A glutamate on a helix of the target, the PTS system lactose-specific EIIA component, takes hydrogen bonds from both CDR1 and CDR2 of the starting nanobody. Around it lie hydrophobic side chains and further acidic ones. All structures and effects described here come from computation, not from experiment.

Target sequence: MTREELELTTIEIVAFAGDARSKYLGALEAANKGDFNKAEELIEEGNECIQEAHKTQTSMIQAEAAGEKIDVGFLVVHAQDHLMTVMLLRDLVKNFINLYKKCN

Starting nanobody: ELQLVESGGGLVQAGGSLTVSCAASGFTVSTSTMGWSRQAPGKERELVAGIASNGGTYYADTVKGRFTISRDNAKNTLYLQMNSLKPEDTAMYYCARLVAREIGPPPYKFYWGQGTQVTVSG

This is the structural model for those sequences.
């Protein structure tokens, strides 16, 4: 991968991870207001966003496995940080929503 | 069959504005990850602006606040609006597309146009 190609790939990962994060945080906000139907809609939208980011990450992993040289630097690490933190948020969002249900 | 054709380059005075276009065929621009790179004489190509398939944008620090990337669904065209141009912005500007594939080698493919020259005199 050239530097430019890697930057375009990173932009895709960061953009979808950021969109997923916004959907999950929006879901928690909706749940805090008692709108649990809206919260579930936003979770589903967030899950779709993560799938797009993961597809692009999978393409990079497959390229490296096929012998393509991937120059791992702060740009790639930044994209992975965004994706990994939002995947954790995805795993926890139901627990946060359940807490809101107990408080209402 | 996939094509990227840049246009709209030219000579412009420092401080001026210019819009370059990338007409696409063989795919839908509005749902594609695309970008603009540039290559000045004697320098390496650099990505100056990008737009993710979901619409998220990126700008290099050297152009942030001056350049705007956008897509037009009706014309299937990518744009770069360049304002407050400087002599340092003189370069060949290239349109780029990333295709990430889940199956098959290569698992990604990059497409590049032939470029449009932007010259900023000053």
């Amino acid at each position: 991968m050239t530097r430019e190609e890697l930057e375009l790939t990173t932009i895709e990962i960061v953009a979808f991870a950021g969109d997923a994060r916004s959907k999950y945080l929006g879901a928690l906000e909706a749940a805090n207001k008692g709108d649990f139907n809206k919260a579930e809609e936003l979770i589903e939208e967030g899950n779709e966003c993560i799938q797009e980011a993961h597809k692009t990450q999978t393409s990079m992993i497959q390229a490296e496995a096929a012998g393509e040289k991937i120059d791992v630097g702060f740009l790639v690490v930044h994209a992975q940080d965004h994706l990994m933190t939002v995947m954790l948020l995805r795993d926890l969002v139901k627990n946060f929503i359940n807490l809101y249900k107990k408080c209402n | 069959e996939l094509q990227l054709v840049e246009s709209g380059g030219g000579l412009v005075q420092a401080g001026g504005s210019l819009t370059v276009s990338c007409a696409a065929s063989g795919f839908t621009v509005s749902t594609s990850t695309m970008g603009w790179s540039r290559q000045a004489p004697g320098k390496e190509r650099e990505l100056v602006a990008g737009i993710a398939s979901n619409g998220g944008t990126y700008y290099a620090d050297t152009v942030k606040g001056r350049f705007t990337i956008s897509r037009d669904n009706a014309k299937n065209t990518l744009y770069l609006q360049m304002n407050s141009l400087k002599p340092e912005d003189t370069a060949m500007y290239y349109c780029a597309r990333l295709v990430a594939r889940e199956i098959g080698p290569p698992p990604y493919k990059f497409y590049w146009g032939q470029g449009t020259q932007v010259t900023v005199s000053g």

Residues are numbered sequentially along each chain, not by an antibody scheme. Each design is built on and compared with the reference, meaning the best design so far.

The first design combines T33S in CDR1 with S53D in CDR2. Both original residues hydrogen-bond to that glutamate, target E12. With these changes in place, the target is predicted to be engaged far worse than by the reference. No reliable pose emerges. Aspartate probably repels E12, though its effect cannot be separated from the loss of threonine's methyl group.

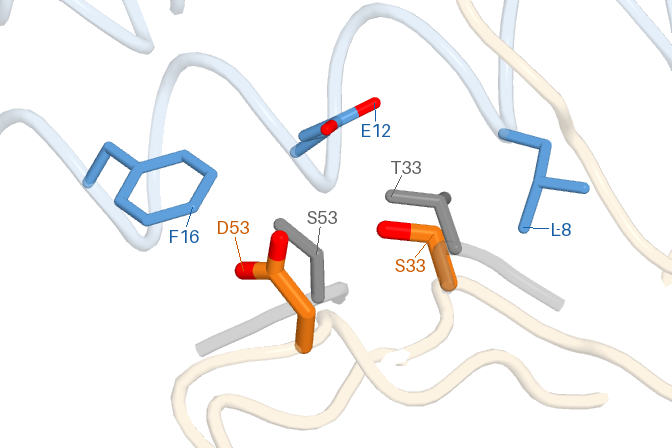
T33S and S53D beside target L8, E12 and F16, with old side chains gray, new ones orange and target residues blue. Only one of the repeated predictions is pictured each time, with dashes for its possible hydrogen bonds; some don't hold up in repeat predictions, and the text doesn't count them.

Y108L changes a CDR3 tyrosine that rests against target M1, A63 and E68 and hydrogen-bonds to E68. The change is predicted to leave the binder better able to bind the target. Leucine keeps M1 and trades the other partners for target S59 and M60, suggesting that a compact hydrophobic group fits well near the methionines. This design becomes the reference.

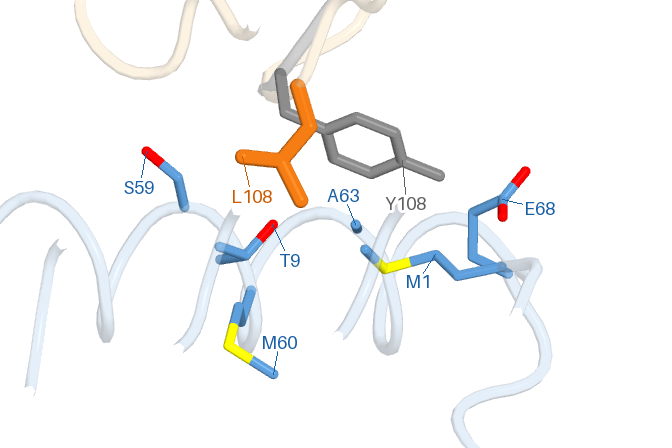
Y108L among target M1, S59, M60, A63 and E68.

A52E replaces a CDR2 alanine nestled against target I11 and E12. With A52E, the binder is expected to bind far less avidly. The model cannot place it with confidence, plausibly because a longer, acidic side chain both crowds the helix and repels E12.

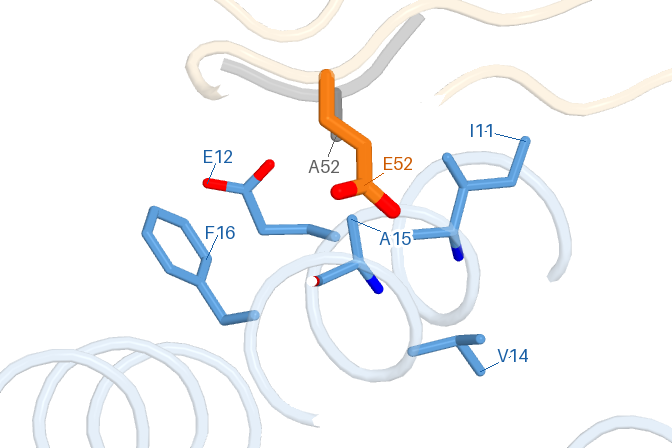
A52E laid onto the reference pose, near target I11, E12, A15 and F16.

The next design pairs A52L, at the same alanine, with F110G, which removes a CDR3 ring lying against target M1, E5 and L8. Swap in both and the nanobody ends up a far weaker binder in the prediction. There is no dependable pose to inspect, so crowding by leucine, lost aromatic packing or both could be responsible.

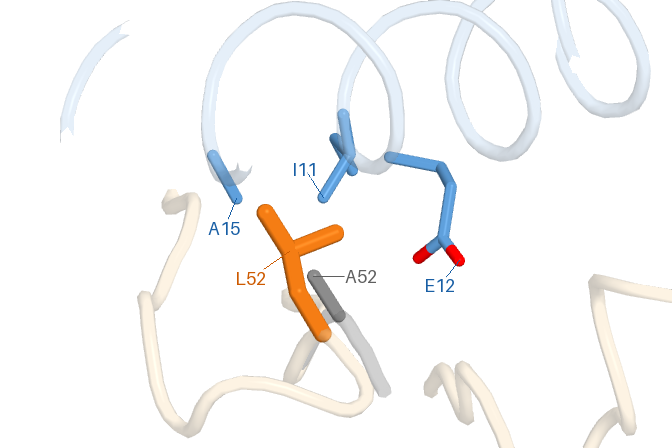
A52L overlaid on the reference pose, beside target I11, E12 and A15.

Y58W changes a CDR2 ring that sits on target I11, while A100R replaces a CDR3 alanine that only grazes target T56 and S59. Under these changes, computed binding is far better. Tryptophan simply keeps the I11 contact. Arginine forms a salt bridge with target E52, hydrogen-bonds to target T56 and lies along target K55, T56 and S59, despite the lysine's like charge. These contacts make arginine the likelier contributor, although this design alone cannot show it. Both changes join Y108L in the reference.

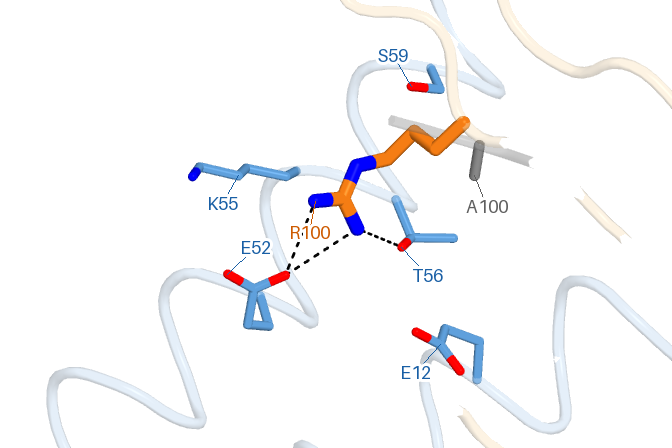
A100R with target E12, E52, K55, T56 and S59.

Here A52V and S53I are examined, putting branched side chains where alanine meets target I11 and E12 and serine hydrogen-bonds to E12. Predicted binding is diminished by them. Valine keeps alanine's partners and adds target A15, but isoleucine loses the hydrogen bonds and merely brushes target F16. Binder N54 also moves from target A15 to D19, so the added bulk seems to displace the loop.

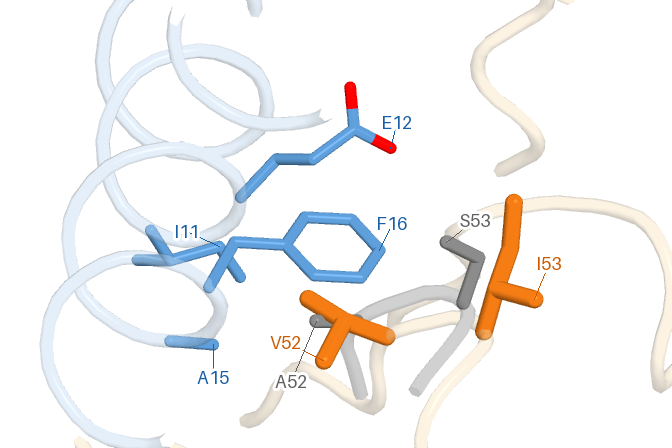
A52V and S53I facing target I11, E12, A15 and F16.

S53D and F110G now come together, changing the serine bonded to target E12 and the ring on target M1, E5 and L8. With this pair in place, the modelled target is engaged worse than by the reference. Aspartate leaves E12 for target F16, and glycine offers only a backbone hydrogen bond to E5. Gains elsewhere, including a salt bridge from binder R100 to target E12, apparently fail to cover the losses.

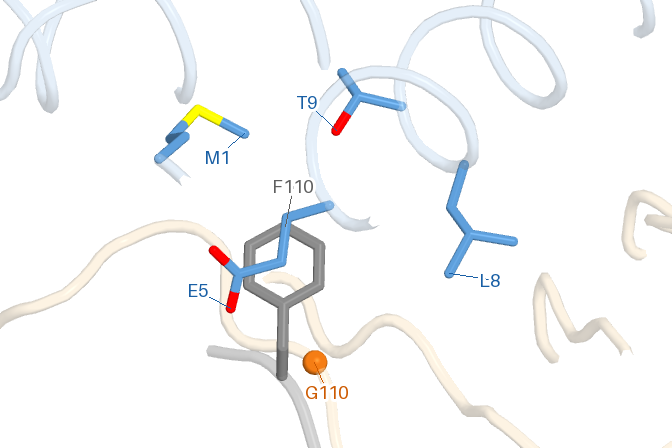
F110G beside target M1, E5, L8 and T9.

A52K puts a positive charge in place of the alanine next to target I11 and E12. This variant is predicted to be far less able to bind the target. Lysine reaches past E12 to target A15 and F16 and forms a salt bridge with target D19. Meanwhile binder S53 loses its hydrogen bonds to E12, and binder N54 its bond to the A15 backbone. Every larger residue tried here, whether acidic, hydrophobic or basic, belongs to a poorer design, which points to size as the constraint.

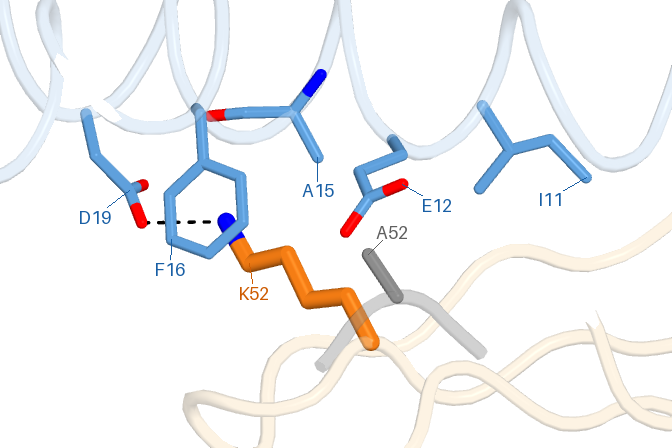
A52K with target I11, E12, A15, F16 and D19.

In CDR3, R97F changes an arginine at the edge of target L8, and P107L a proline seated on target S59, Q62 and A63. With both, the binder may well bind less avidly, according to the model. Phenylalanine finds no lasting contact, leucine only skims S59, and binder R100 and L108 lose some packing. Proline's rigidity may help shape this loop, but R97F could also disturb it.

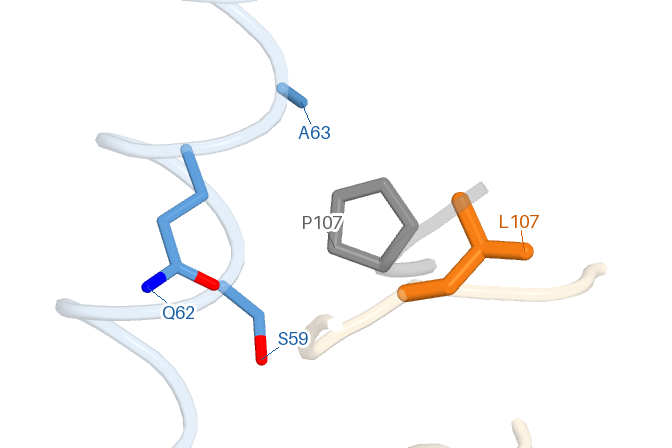
P107L opposite target S59, Q62 and A63.

S53N alters the serine that bonds to target E12, and L98N a CDR3 leucine covering target L8 and T9. Swap in these asparagines and the expected result is a far weaker binder. Binder N53 touches target F16 instead of E12, while N98 retains only L8. Lost hydrogen bonds and a polar amide against a hydrophobic side chain are both plausible costs.

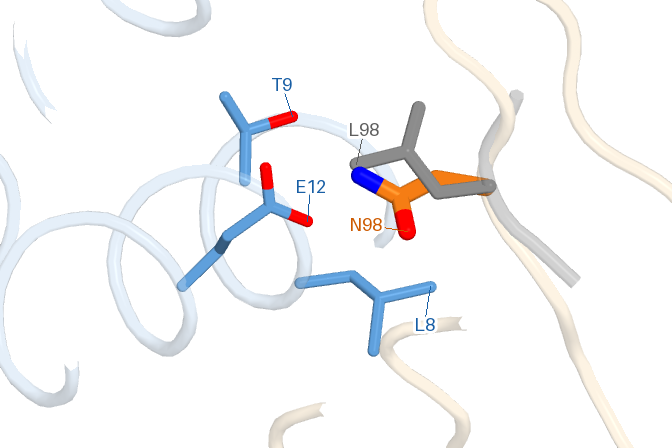
L98N near target L8, T9 and E12.

W58F shrinks the ring resting on target I11. Under W58F, predicted binding is essentially unaffected. Phenylalanine still meets I11, so tryptophan's extra surface appears to add little. The reference keeps W58.

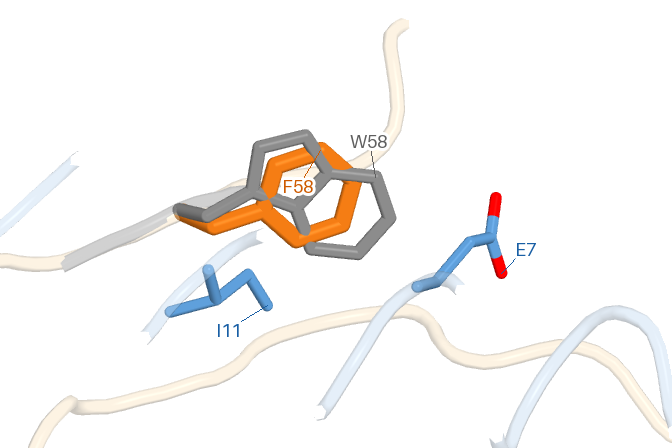
W58F beside target E7 and I11.

Here N54G and G56T are examined in CDR2. The asparagine contacts target A15 and F16 and hydrogen-bonds to the A15 backbone, while the glycine scarcely reaches A15. Modelled binding is diminished by the pair. The new threonine sits on A15 and hydrogen-bonds to target D19, but binder G54 has no stable partner and binder S53 loses its bonds to target E12. The original network seems worth more than its replacement.

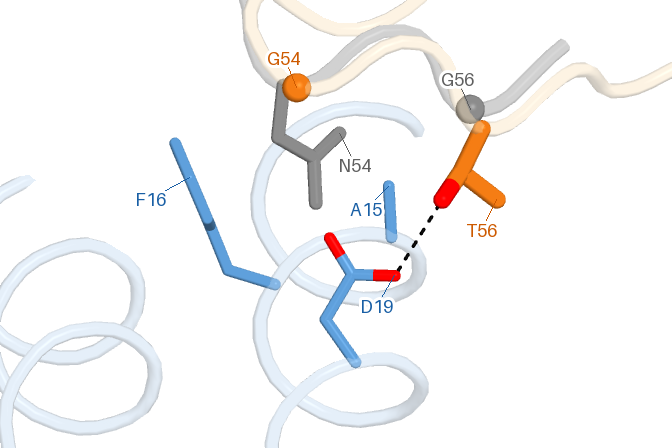
N54G and G56T with target A15, F16 and D19.

W58H sets a smaller, more polar ring where tryptophan meets target I11. With W58H in place, the target is predicted to be engaged about as well as by the reference. Histidine preserves the contact, suggesting that some polarity is tolerated here. The reference is unchanged.

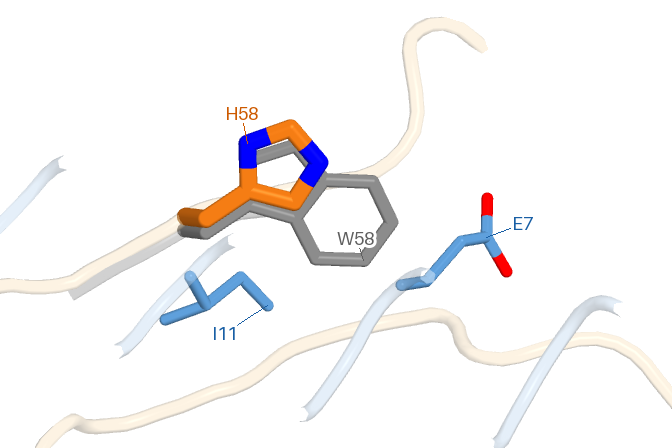
W58H next to target E7 and I11.

R100T replaces the arginine that pairs with target E52 and runs along target K55, T56 and S59. This change is expected to leave the binder less able to bind the target. Threonine makes only glancing contact with target T56 and S59, much as alanine does. This single change shows that arginine contributes, probably through its reach and charge.

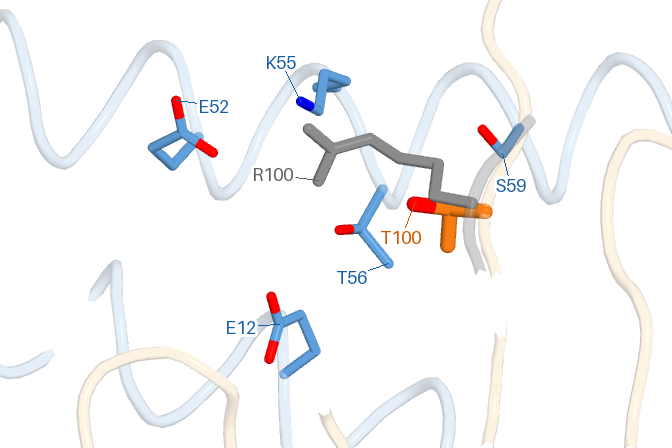
R100T among target E52, K55, T56 and S59.

W58G removes the side chain on target I11 altogether. With W58G, the binder is predicted to bind much as before, and the reference stays. Glycine hardly reaches I11, so this packing appears dispensable, which supports crediting the earlier joint gain mainly to A100R.

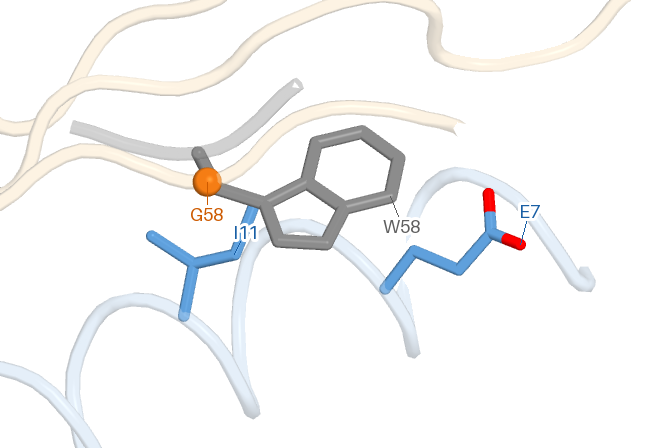
W58G near target E7 and I11.

G50D changes a CDR2 glycine in faint contact with target I11, and L98D the leucine on target L8 and T9. Swap in these aspartates and the nanobody is computed to be a far weaker binder. No trustworthy pose results. Burying negative charges against hydrophobic residues on an already acidic helix is a likely cause, though neither change is tested alone.

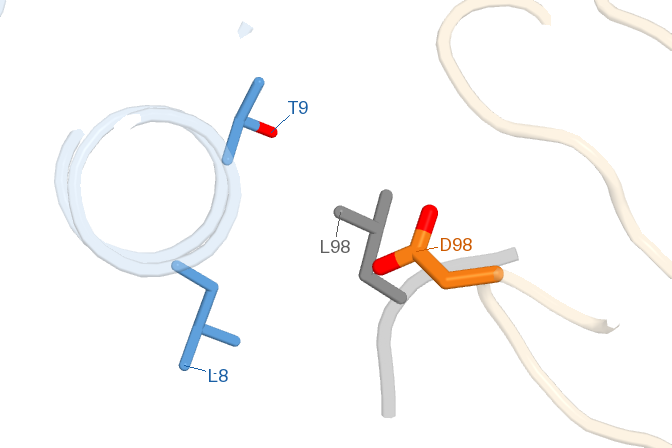
L98D beside target L8 and T9.

The best design overall carries Y58W, A100R and Y108L. It is predicted to bind far better than the start, with moderate confidence in its modelled interface.

Final sequence: ELQLVESGGGLVQAGGSLTVSCAASGFTVSTSTMGWSRQAPGKERELVAGIASNGGTWYADTVKGRFTISRDNAKNTLYLQMNSLKPEDTAMYYCARLVRREIGPPPLKFYWGQGTQVTVSG

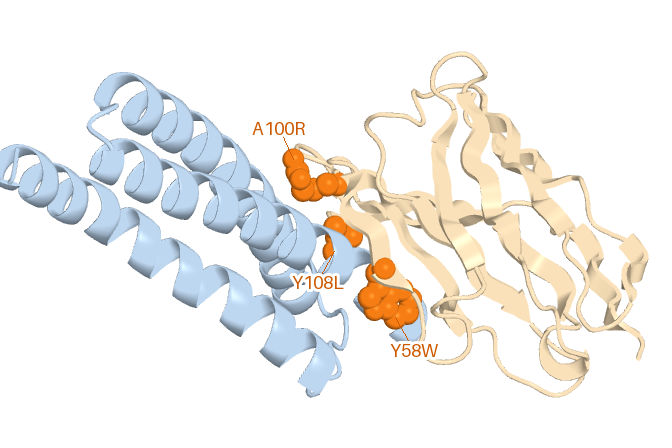
The whole final complex, with the target pale blue, the binder pale orange and side chains that differ from the start as orange spheres.

The predictions favor a binder that meets target E12 with small, neutral hydrogen-bonding residues, T33 and S53, with a tiny A52 alongside and N54 bonded to the target backbone at A15. They favor hydrophobic L98 and F110 over target L8, while framework S37, L47 and W112, none varied here, surround target E4. In CDR3 they favor a long, positive R100 reaching target E52, P107 against target S59, Q62 and A63, and aliphatic L108 against target M1 and M60. Binder position 58 is permissive.

The predictions disfavor bulk at binder position 52, added acids facing the E12 helix, polar residues at binder position 98, and loss of the rings at 107 and 110. The preferences at binder positions 52, 100 and 108 rest on single changes and are the firmest, while those drawn from paired changes remain tentative.